Scientist: The target is a bacterial protein containing a gamma-butyrobetaine hydroxylase-like N-terminal domain, and the binder is an antibody Fv.

Target sequence: MNKIKKIDIMPSGLVFLWEDKSDTFVEFKKLRDICPCAYCAGETDVFGNVYIGDGIKKSKLAYEINKIELVGHYAIQIFWKDNHSSGIYTFKLLKSLN

Starting design: VH: QVQLVESGGGVVQPGRSLRLSCAASGFTFRNYVMHWVRQAPGKGLEWVAVIAGPEGVTYYADSVKGRFTISRDNSKNTLYLQMNSLRAEDTAVYYCARVGTRGGRVLNGLDIWGQGTMVTVSS VL: DIQMTQSPSTLSASVGDRVTITCRASQSVYNLLAWYQQKPGKAPKLLIYKATNLHSGVPLRFSGSGSGTEFTLTISSLQPDDFATYYCQQSYDLETFGQGTKVEIK

Folding the sequences together gives this model.
Amino acid sequence: MNKIKKIDIMPSGLVFLWEDKSDTFVEFKKLRDICPCAYCAGETDVFGNVYIGDGIKKSKLAYEINKIELVGHYAIQIFWKDNHSSGIYTFKLLKSLN
Amino acid sequence: QVQLVESGGGVVQPGRSLRLSCAASGFTFRNYVMHWVRQAPGKGLEWVAVIAGPEGVTYYADSVKGRFTISRDNSKNTLYLQMNSLRAEDTAVYYCARVGTRGGRVLNGLDIWGQGTMVTVSS
Amino acid sequence: DIQMTQSPSTLSASVGDRVTITCRASQSVYNLLAWYQQKPGKAPKLLIYKATNLHSGVPLRFSGSGSGTEFTLTISSLQPDDFATYYCQQSYDLETFGQGTKVEIK
Repeated sequence: MNKIKKIDIMPSGLVFLWEDKSDTFVEFKKLRDICPCAYCAGETDVFGNVYIGDGIKKSKLAYEINKIELVGHYAIQIFWKDNHSSGIYTFKLLKSLN
Repeated sequence: QVQLVESGGGVVQPGRSLRLSCAASGFTFRNYVMHWVRQAPGKGLEWVAVIAGPEGVTYYADSVKGRFTISRDNSKNTLYLQMNSLRAEDTAVYYCARVGTRGGRVLNGLDIWGQGTMVTVSS
Repeated sequence: DIQMTQSPSTLSASVGDRVTITCRASQSVYNLLAWYQQKPGKAPKLLIYKATNLHSGVPLRFSGSGSGTEFTLTISSLQPDDFATYYCQQSYDLETFGQGTKVEIK
């Protein structure tokens, strides 16, 4: 099980310290670009069209965070300054990014 | 309205397999962490399994690990529990449940439950 | 493995009584604890999430307190609708329910 020990907030990203003593650094841009929520990953509308994100260049605030919260034993939720927070980032996903 | 409906329960002999389904409606299913929880007749609640994230990361209780498989089909808004090598102690009502949200924040509590489906494992 | 122990297992009370149910974790679960109410033949209902937060639609007479290893569910003035079984659940390391507390009419 990918069990988190500590999460440090750095100027340009997050450092994840795992209980196996390894670490993973992920830049905020990368975290936002891979947001796993249905909206960011694209959804099929009632007409069968698939949207991959909103297709619009995001503001600077989309890459700055307000806070991070644990989701059970398996994930975190990131709260971005542009008020996006629907992404649930599993520790398996996060550890795979290094 | 938000709803979960389980199906697929029944009476089976030990060693057999059964697949449970949980139909979700009224919410964006793929955004929610989903659980199975069971309750043997006259007993307390026992957690069975969880599935989280778009890659479908799963965790299981020790009592079912290696025998049960939780999965989901986001295009059908359906959660599944494949139960293999069933034992008498697996006899229970099986509930699907979702991890709640409020104002986009995850609650870490199961806010919506189905009504349950009964699985009876007996000779 | 985290064990969750509820006390008491059964509680007899009268309408109007203050009821207190405790849940003890074998190690810290921080605030990752929820409380549920269940009536016979029905699915559980979420009462309290993250140890202290009242879920939407739950009467104000319910409250949760505690963190770490000791948690309490309190019903300030028991009502007829509150006779039920109550469960705590930790979600810090896998998931564990307490064994339940049945609240019965005295």

Where does the antibody sit?

Colleague: Across a stretch of the target's strands and the neighboring loops and helices. The structures and binding outcomes here all come from a prediction model and are not measurements. Numbering runs sequentially along each chain, without a standard antibody scheme, and binder residues are marked heavy or light.

Scientist: What happens with heavy R105G/light S91F?

Colleague: That design scores below the start. In CDR-H3, heavy Arg105 forms a salt bridge with target Glu69 and lies against Phe79, which glycine cannot do. In CDR-L3, light Phe91 loses serine's backbone hydrogen bond to target His73, although light Tyr92 picks one up. Either edit could be responsible.

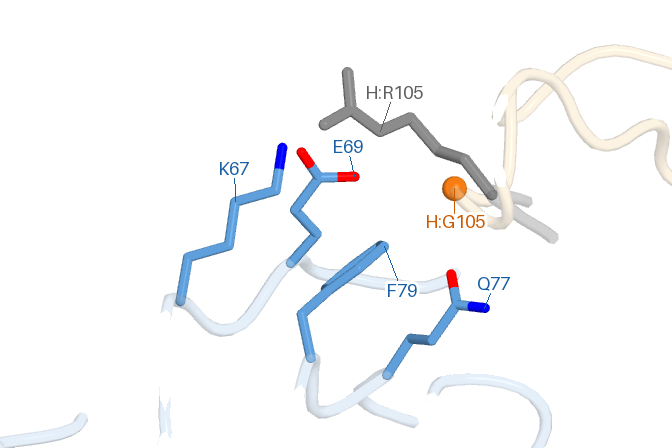
Heavy R105G, with the old side chain gray, the new one orange, and target Lys67, Glu69, Gln77 and Phe79 blue. Only one of the repeated predictions is pictured each time, with dashes for its possible hydrogen bonds; the text counts only contacts that most of the models share.

Scientist: And heavy P54R?

Colleague: It comes out about level in the prediction, so the start remains the current lead. Heavy Pro54, in CDR-H2, rests on target Pro36. Arginine only grazes that area, apparently offering no firm contact in exchange.

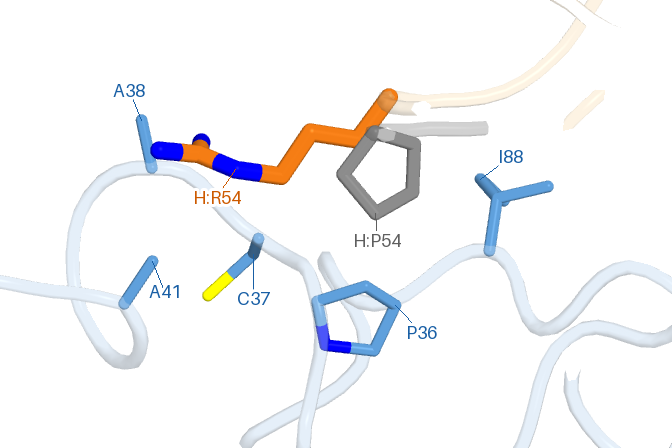
Heavy P54R near target Pro36, Cys37, Ala38 and Ala41.

Scientist: What about heavy V106L/light S91G?

Colleague: This design is far less likely to bind, by the model. Heavy Val106 normally fits against target Val71 and Gln77, and light Ser91 bonds to target His73. Leucine might crowd the fit, or glycine loosen its loop, but the model cannot place this antibody reliably.

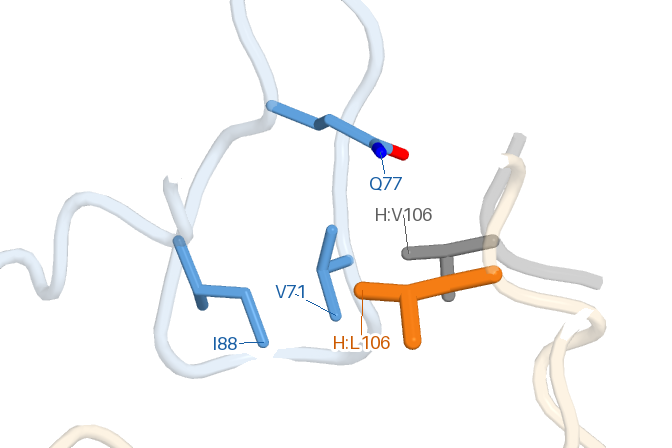
Heavy V106L with target Val71, Gln77 and Ile88.

Scientist: How does heavy N31Q/A52E fare?

Colleague: It scores far below the current lead, with no dependable pose. Heavy Asn31, in CDR-H1, ordinarily hydrogen-bonds to the backbone of target Ala38, while heavy Ala52 sits against target Tyr74. Burying a larger, charged glutamate there could be costly, though the edits are not separated.

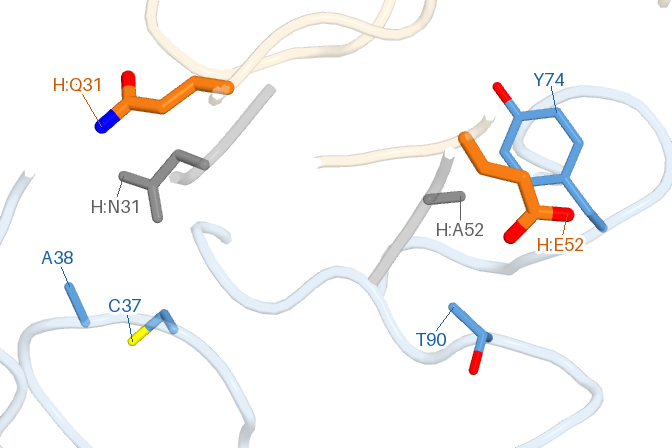
Heavy N31Q/A52E with target Cys37, Ala38, Tyr74 and Thr90.

Scientist: What does light D93G do?

Colleague: It is computed to be favorable and joins the current lead. Light Asp93 gives up a salt bridge with target Lys3, and glycine merely brushes target His73. The contacts do not explain the gain; perhaps glycine lets CDR-L3 relax.

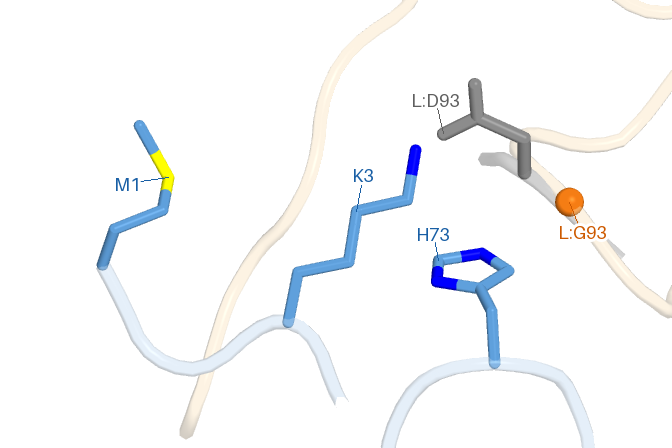
Light D93G beside target Met1, Lys3 and His73.

Scientist: And heavy P54R/R102E on that background?

Colleague: The design comes out ahead in the prediction, and both edits carry forward. Where proline was only skimming target Pro36, heavy Arg54 now lies against Pro36 and Ala41 and hydrogen-bonds to the target backbone at Ala41 and Gly42. Heavy position 102 has no lasting contact before or after. Since P54R alone was neutral earlier, its value may depend on the other edits, or the charge reversal may help indirectly.

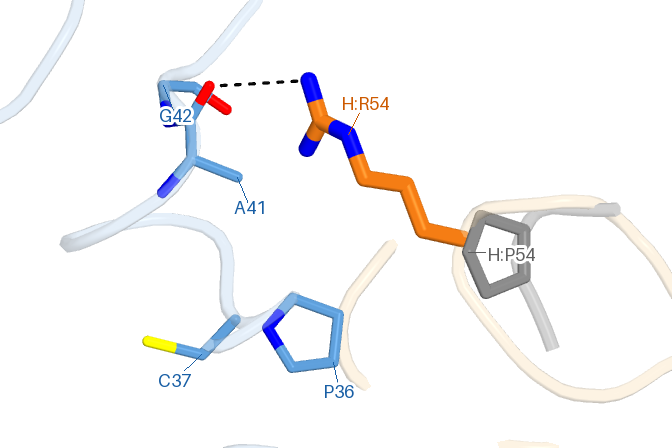
Heavy P54R with target Pro36, Cys37, Ala41 and Gly42.

Scientist: What about heavy V33W?

Colleague: It is predicted to destabilize the complex severely. Heavy Val33, in CDR-H1, nestles against target Tyr74. Tryptophan is probably too bulky for that space, though there is no trustworthy pose to inspect.

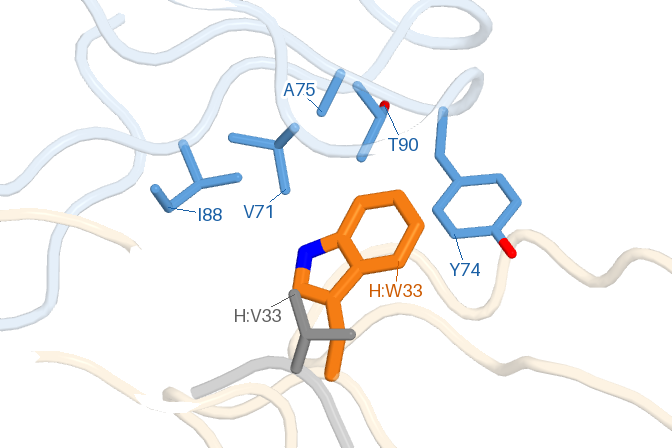
Heavy V33W with target Val71, Tyr74, Ile88 and Thr90.

Scientist: How does heavy F29I/E55D compare?

Colleague: It is more likely to bind, by the model, and becomes the current lead. Heavy Asp55 keeps glutamate's hydrogen bond and packing with target Thr90 on a shorter side chain, while heavy position 29 has no steady contact either way. Nearby, heavy Arg30 and Asn31 release target Ala38, and Arg30 gains a salt bridge with target Glu43. Heavy Arg54 shifts from target Ala41 toward Cys37 and the Pro36 backbone. That rearrangement may explain the gain, but neither edit can be credited alone.

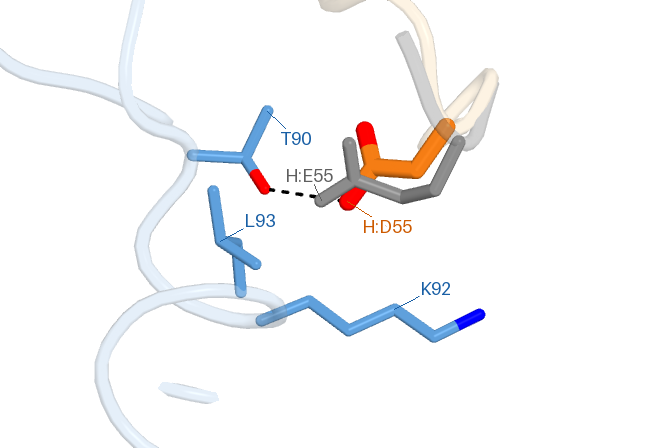
Heavy E55D beside target Thr90, Lys92 and Leu93.

Scientist: What happens with heavy R54D?

Colleague: That edit is computed to be unfavorable. In the current lead, heavy Arg54 bonds to the backbone of target Pro36 and forms a salt bridge with Glu43. Aspartate still touches Pro36 but loses those bonds and puts a negative charge beside Glu43, which likely repels it.

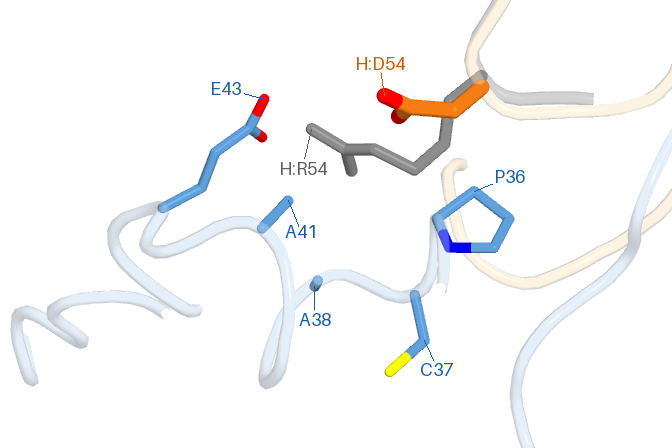
Heavy R54D with target Pro36, Cys37 and Glu43.

Scientist: And light L94H?

Colleague: It scores about level with the current lead and is not kept. Light Leu94 grazes target Met1 and His73, and histidine grazes only His73, so little seems to be at stake.

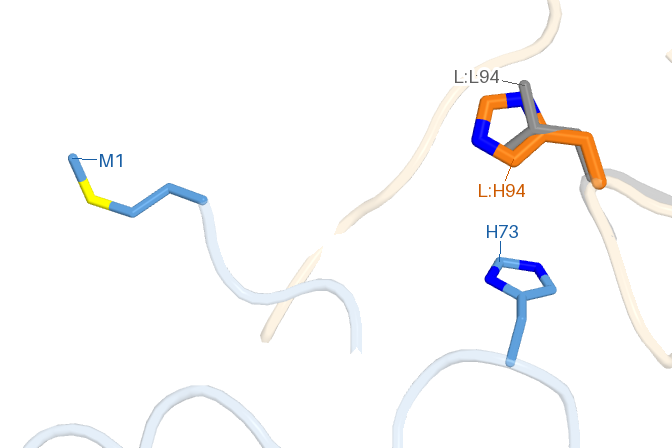
Light L94H near target Met1 and His73.

Scientist: What about light L32A/S91K?

Colleague: This design comes out behind in the prediction. Light Leu32, in CDR-L1, makes a hydrophobic contact with target Leu70 that the shorter alanine does not maintain. Light Lys91 also loses the backbone bond to target His73. Both losses plausibly matter.

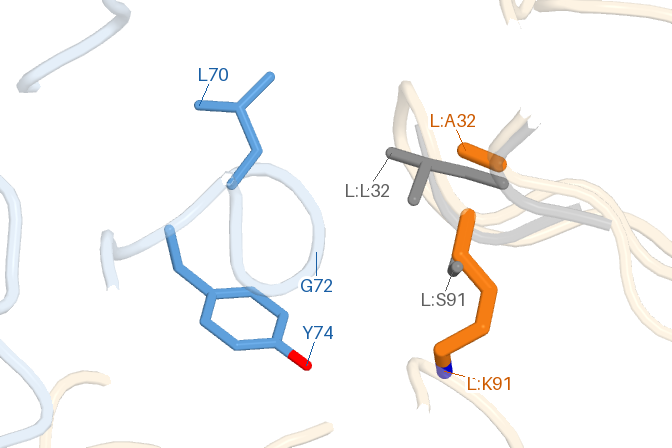
Light L32A/S91K with target Leu70, Gly72 and Tyr74.

Scientist: How does heavy R54Y/light Y92K do?

Colleague: It is less likely to bind, by the model. Heavy Tyr54 spreads over the target surface around Pro36 and hydrogen-bonds to Glu43, but lacks arginine's salt bridge. Light Lys92 gives up tyrosine's contact with target Leu70. Broader packing apparently does not make up for what the pair removes.

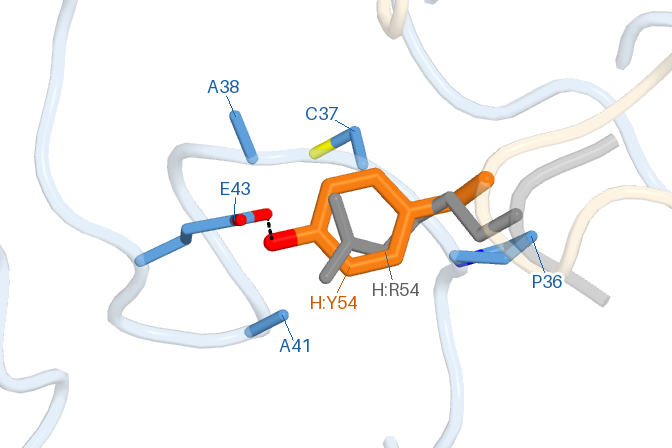
Heavy R54Y with target Pro36, Cys37, Ala38, Ala41 and Glu43.

Scientist: And light L32T/K50N?

Colleague: The pair is predicted to destabilize the complex. Light Leu32's contact with target Leu70 disappears, as does the salt bridge from light Lys50, in CDR-L2, to target Glu69. The shorter, neutral replacements seem unable to reach the target consistently.

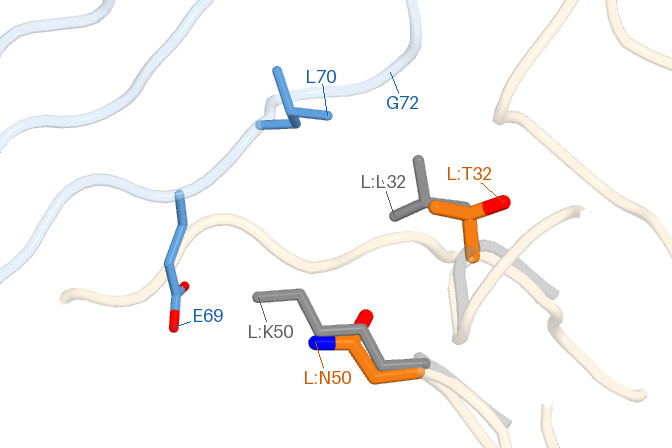
Light L32T/K50N near target Glu69, Leu70 and Gly72.

Scientist: What does heavy R54N/V106Q do?

Colleague: It scores far below the current lead. Heavy Asn54 only brushes target Pro36 and Glu43, losing arginine's bonds. Heavy Gln106 keeps the backbone bond to target Gln77 but no longer packs against it, and sets a polar amide beside target Val71 and Ile88, which probably suit valine better.

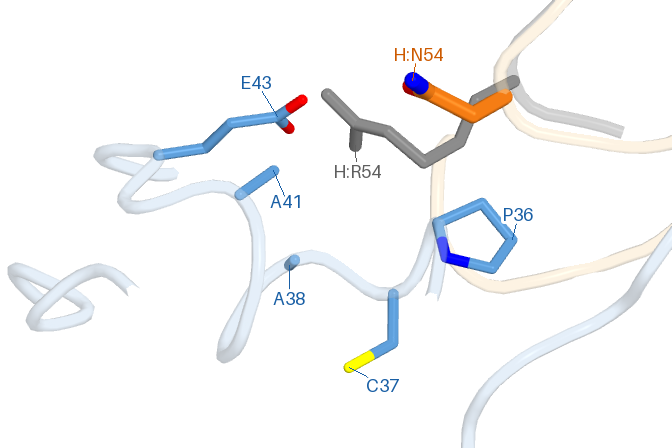
Heavy R54N with target Pro36, Cys37 and Glu43.

Scientist: What about heavy A52P/V57I?

Colleague: It is computed to be strongly unfavorable. Heavy Pro52 still meets target Tyr74, and heavy Ile57 still meets target Thr90 and Lys92. Heavy Arg54 loses its packing against target Glu43, but the contacts hardly explain so large a drop. Proline's rigidity or isoleucine's extra bulk may strain CDR-H2.

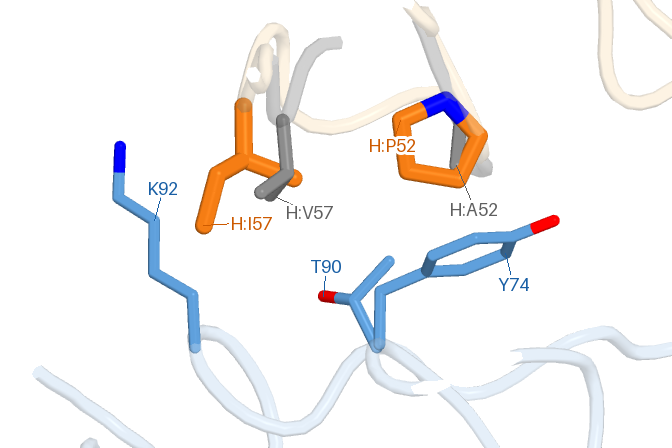
Heavy A52P/V57I with target Tyr74, Thr90 and Lys92.

Scientist: How does heavy V33D/light S91D fare?

Colleague: It comes out far behind in the prediction. Heavy Asp33 adds a hydrogen bond to target Tyr74 and light Asp91 keeps the backbone bond to target His73, while heavy Arg54 stops packing against target Pro36. Stripping water from the new carboxylates probably costs more than the added bond repays.

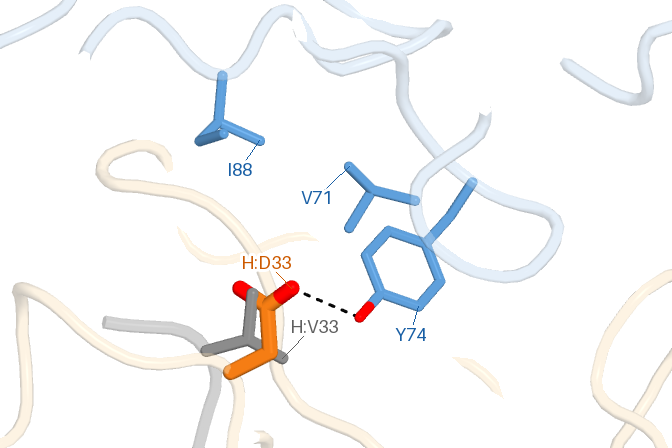
Heavy V33D with target Val71, Tyr74 and Ile88.

Scientist: And heavy N108K?

Colleague: By the model, that design is much less likely to bind. Heavy Asn108, in CDR-H3, hydrogen-bonds to the target backbone at Leu70 and Gly72. A long, charged lysine presumably cannot mimic that compact amide, though its placement is too uncertain to tell.

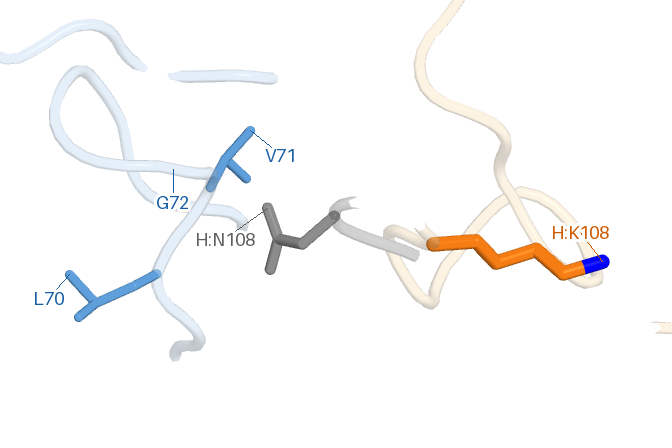
Heavy N108K, laid onto the earlier design's pose, with target Leu70, Val71 and Gly72.

Scientist: Which design is best overall?

Colleague: The one carrying heavy F29I/P54R/E55D/R102E and light D93G. It comes out far ahead of the start in the prediction, with moderate confidence in its modelled interface.

Final design: VH: QVQLVESGGGVVQPGRSLRLSCAASGFTIRNYVMHWVRQAPGKGLEWVAVIAGRDGVTYYADSVKGRFTISRDNSKNTLYLQMNSLRAEDTAVYYCARVGTEGGRVLNGLDIWGQGTMVTVSS VL: DIQMTQSPSTLSASVGDRVTITCRASQSVYNLLAWYQQKPGKAPKLLIYKATNLHSGVPLRFSGSGSGTEFTLTISSLQPDDFATYYCQQSYGLETFGQGTKVEIK

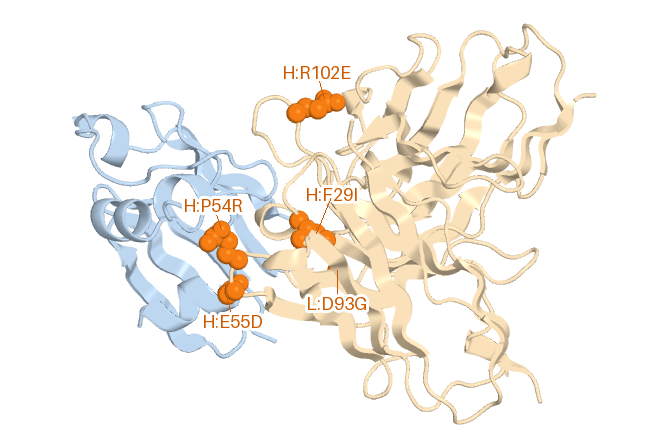
The final complex, with the target pale blue, the binder pale orange, and side chains that differ from the start as orange spheres.

Scientist: What does this target want from a binder?

Colleague: The predictions favor compact, nonpolar side chains around target Tyr74, as in heavy Val33, Val50 and Ala52, with heavy Val106 against target Val71 and Ile88. Light Leu32 and Tyr92 supply larger hydrophobic surfaces for target Leu70.

They also favor positive charges facing the target's acids: heavy Arg30 and Arg54 at Glu43, and heavy Arg105 and light Lys50 at Glu69. Short polar residues complete the fit, with heavy Asn108 bonding to the target backbone, heavy Asp55 to target Thr90, and light Ser91 through its backbone to target His73. Glycine is preferred over aspartate at light position 93, despite the lost salt bridge.

The clearest things to avoid, from single edits, are great bulk at heavy position 33, an acid at heavy 54 and lysine at heavy 108. Every design altering heavy Ala52, heavy Val106, light Leu32 or light Ser91 also comes out behind in the prediction, but those edits always have a partner, so the case for keeping each is less certain.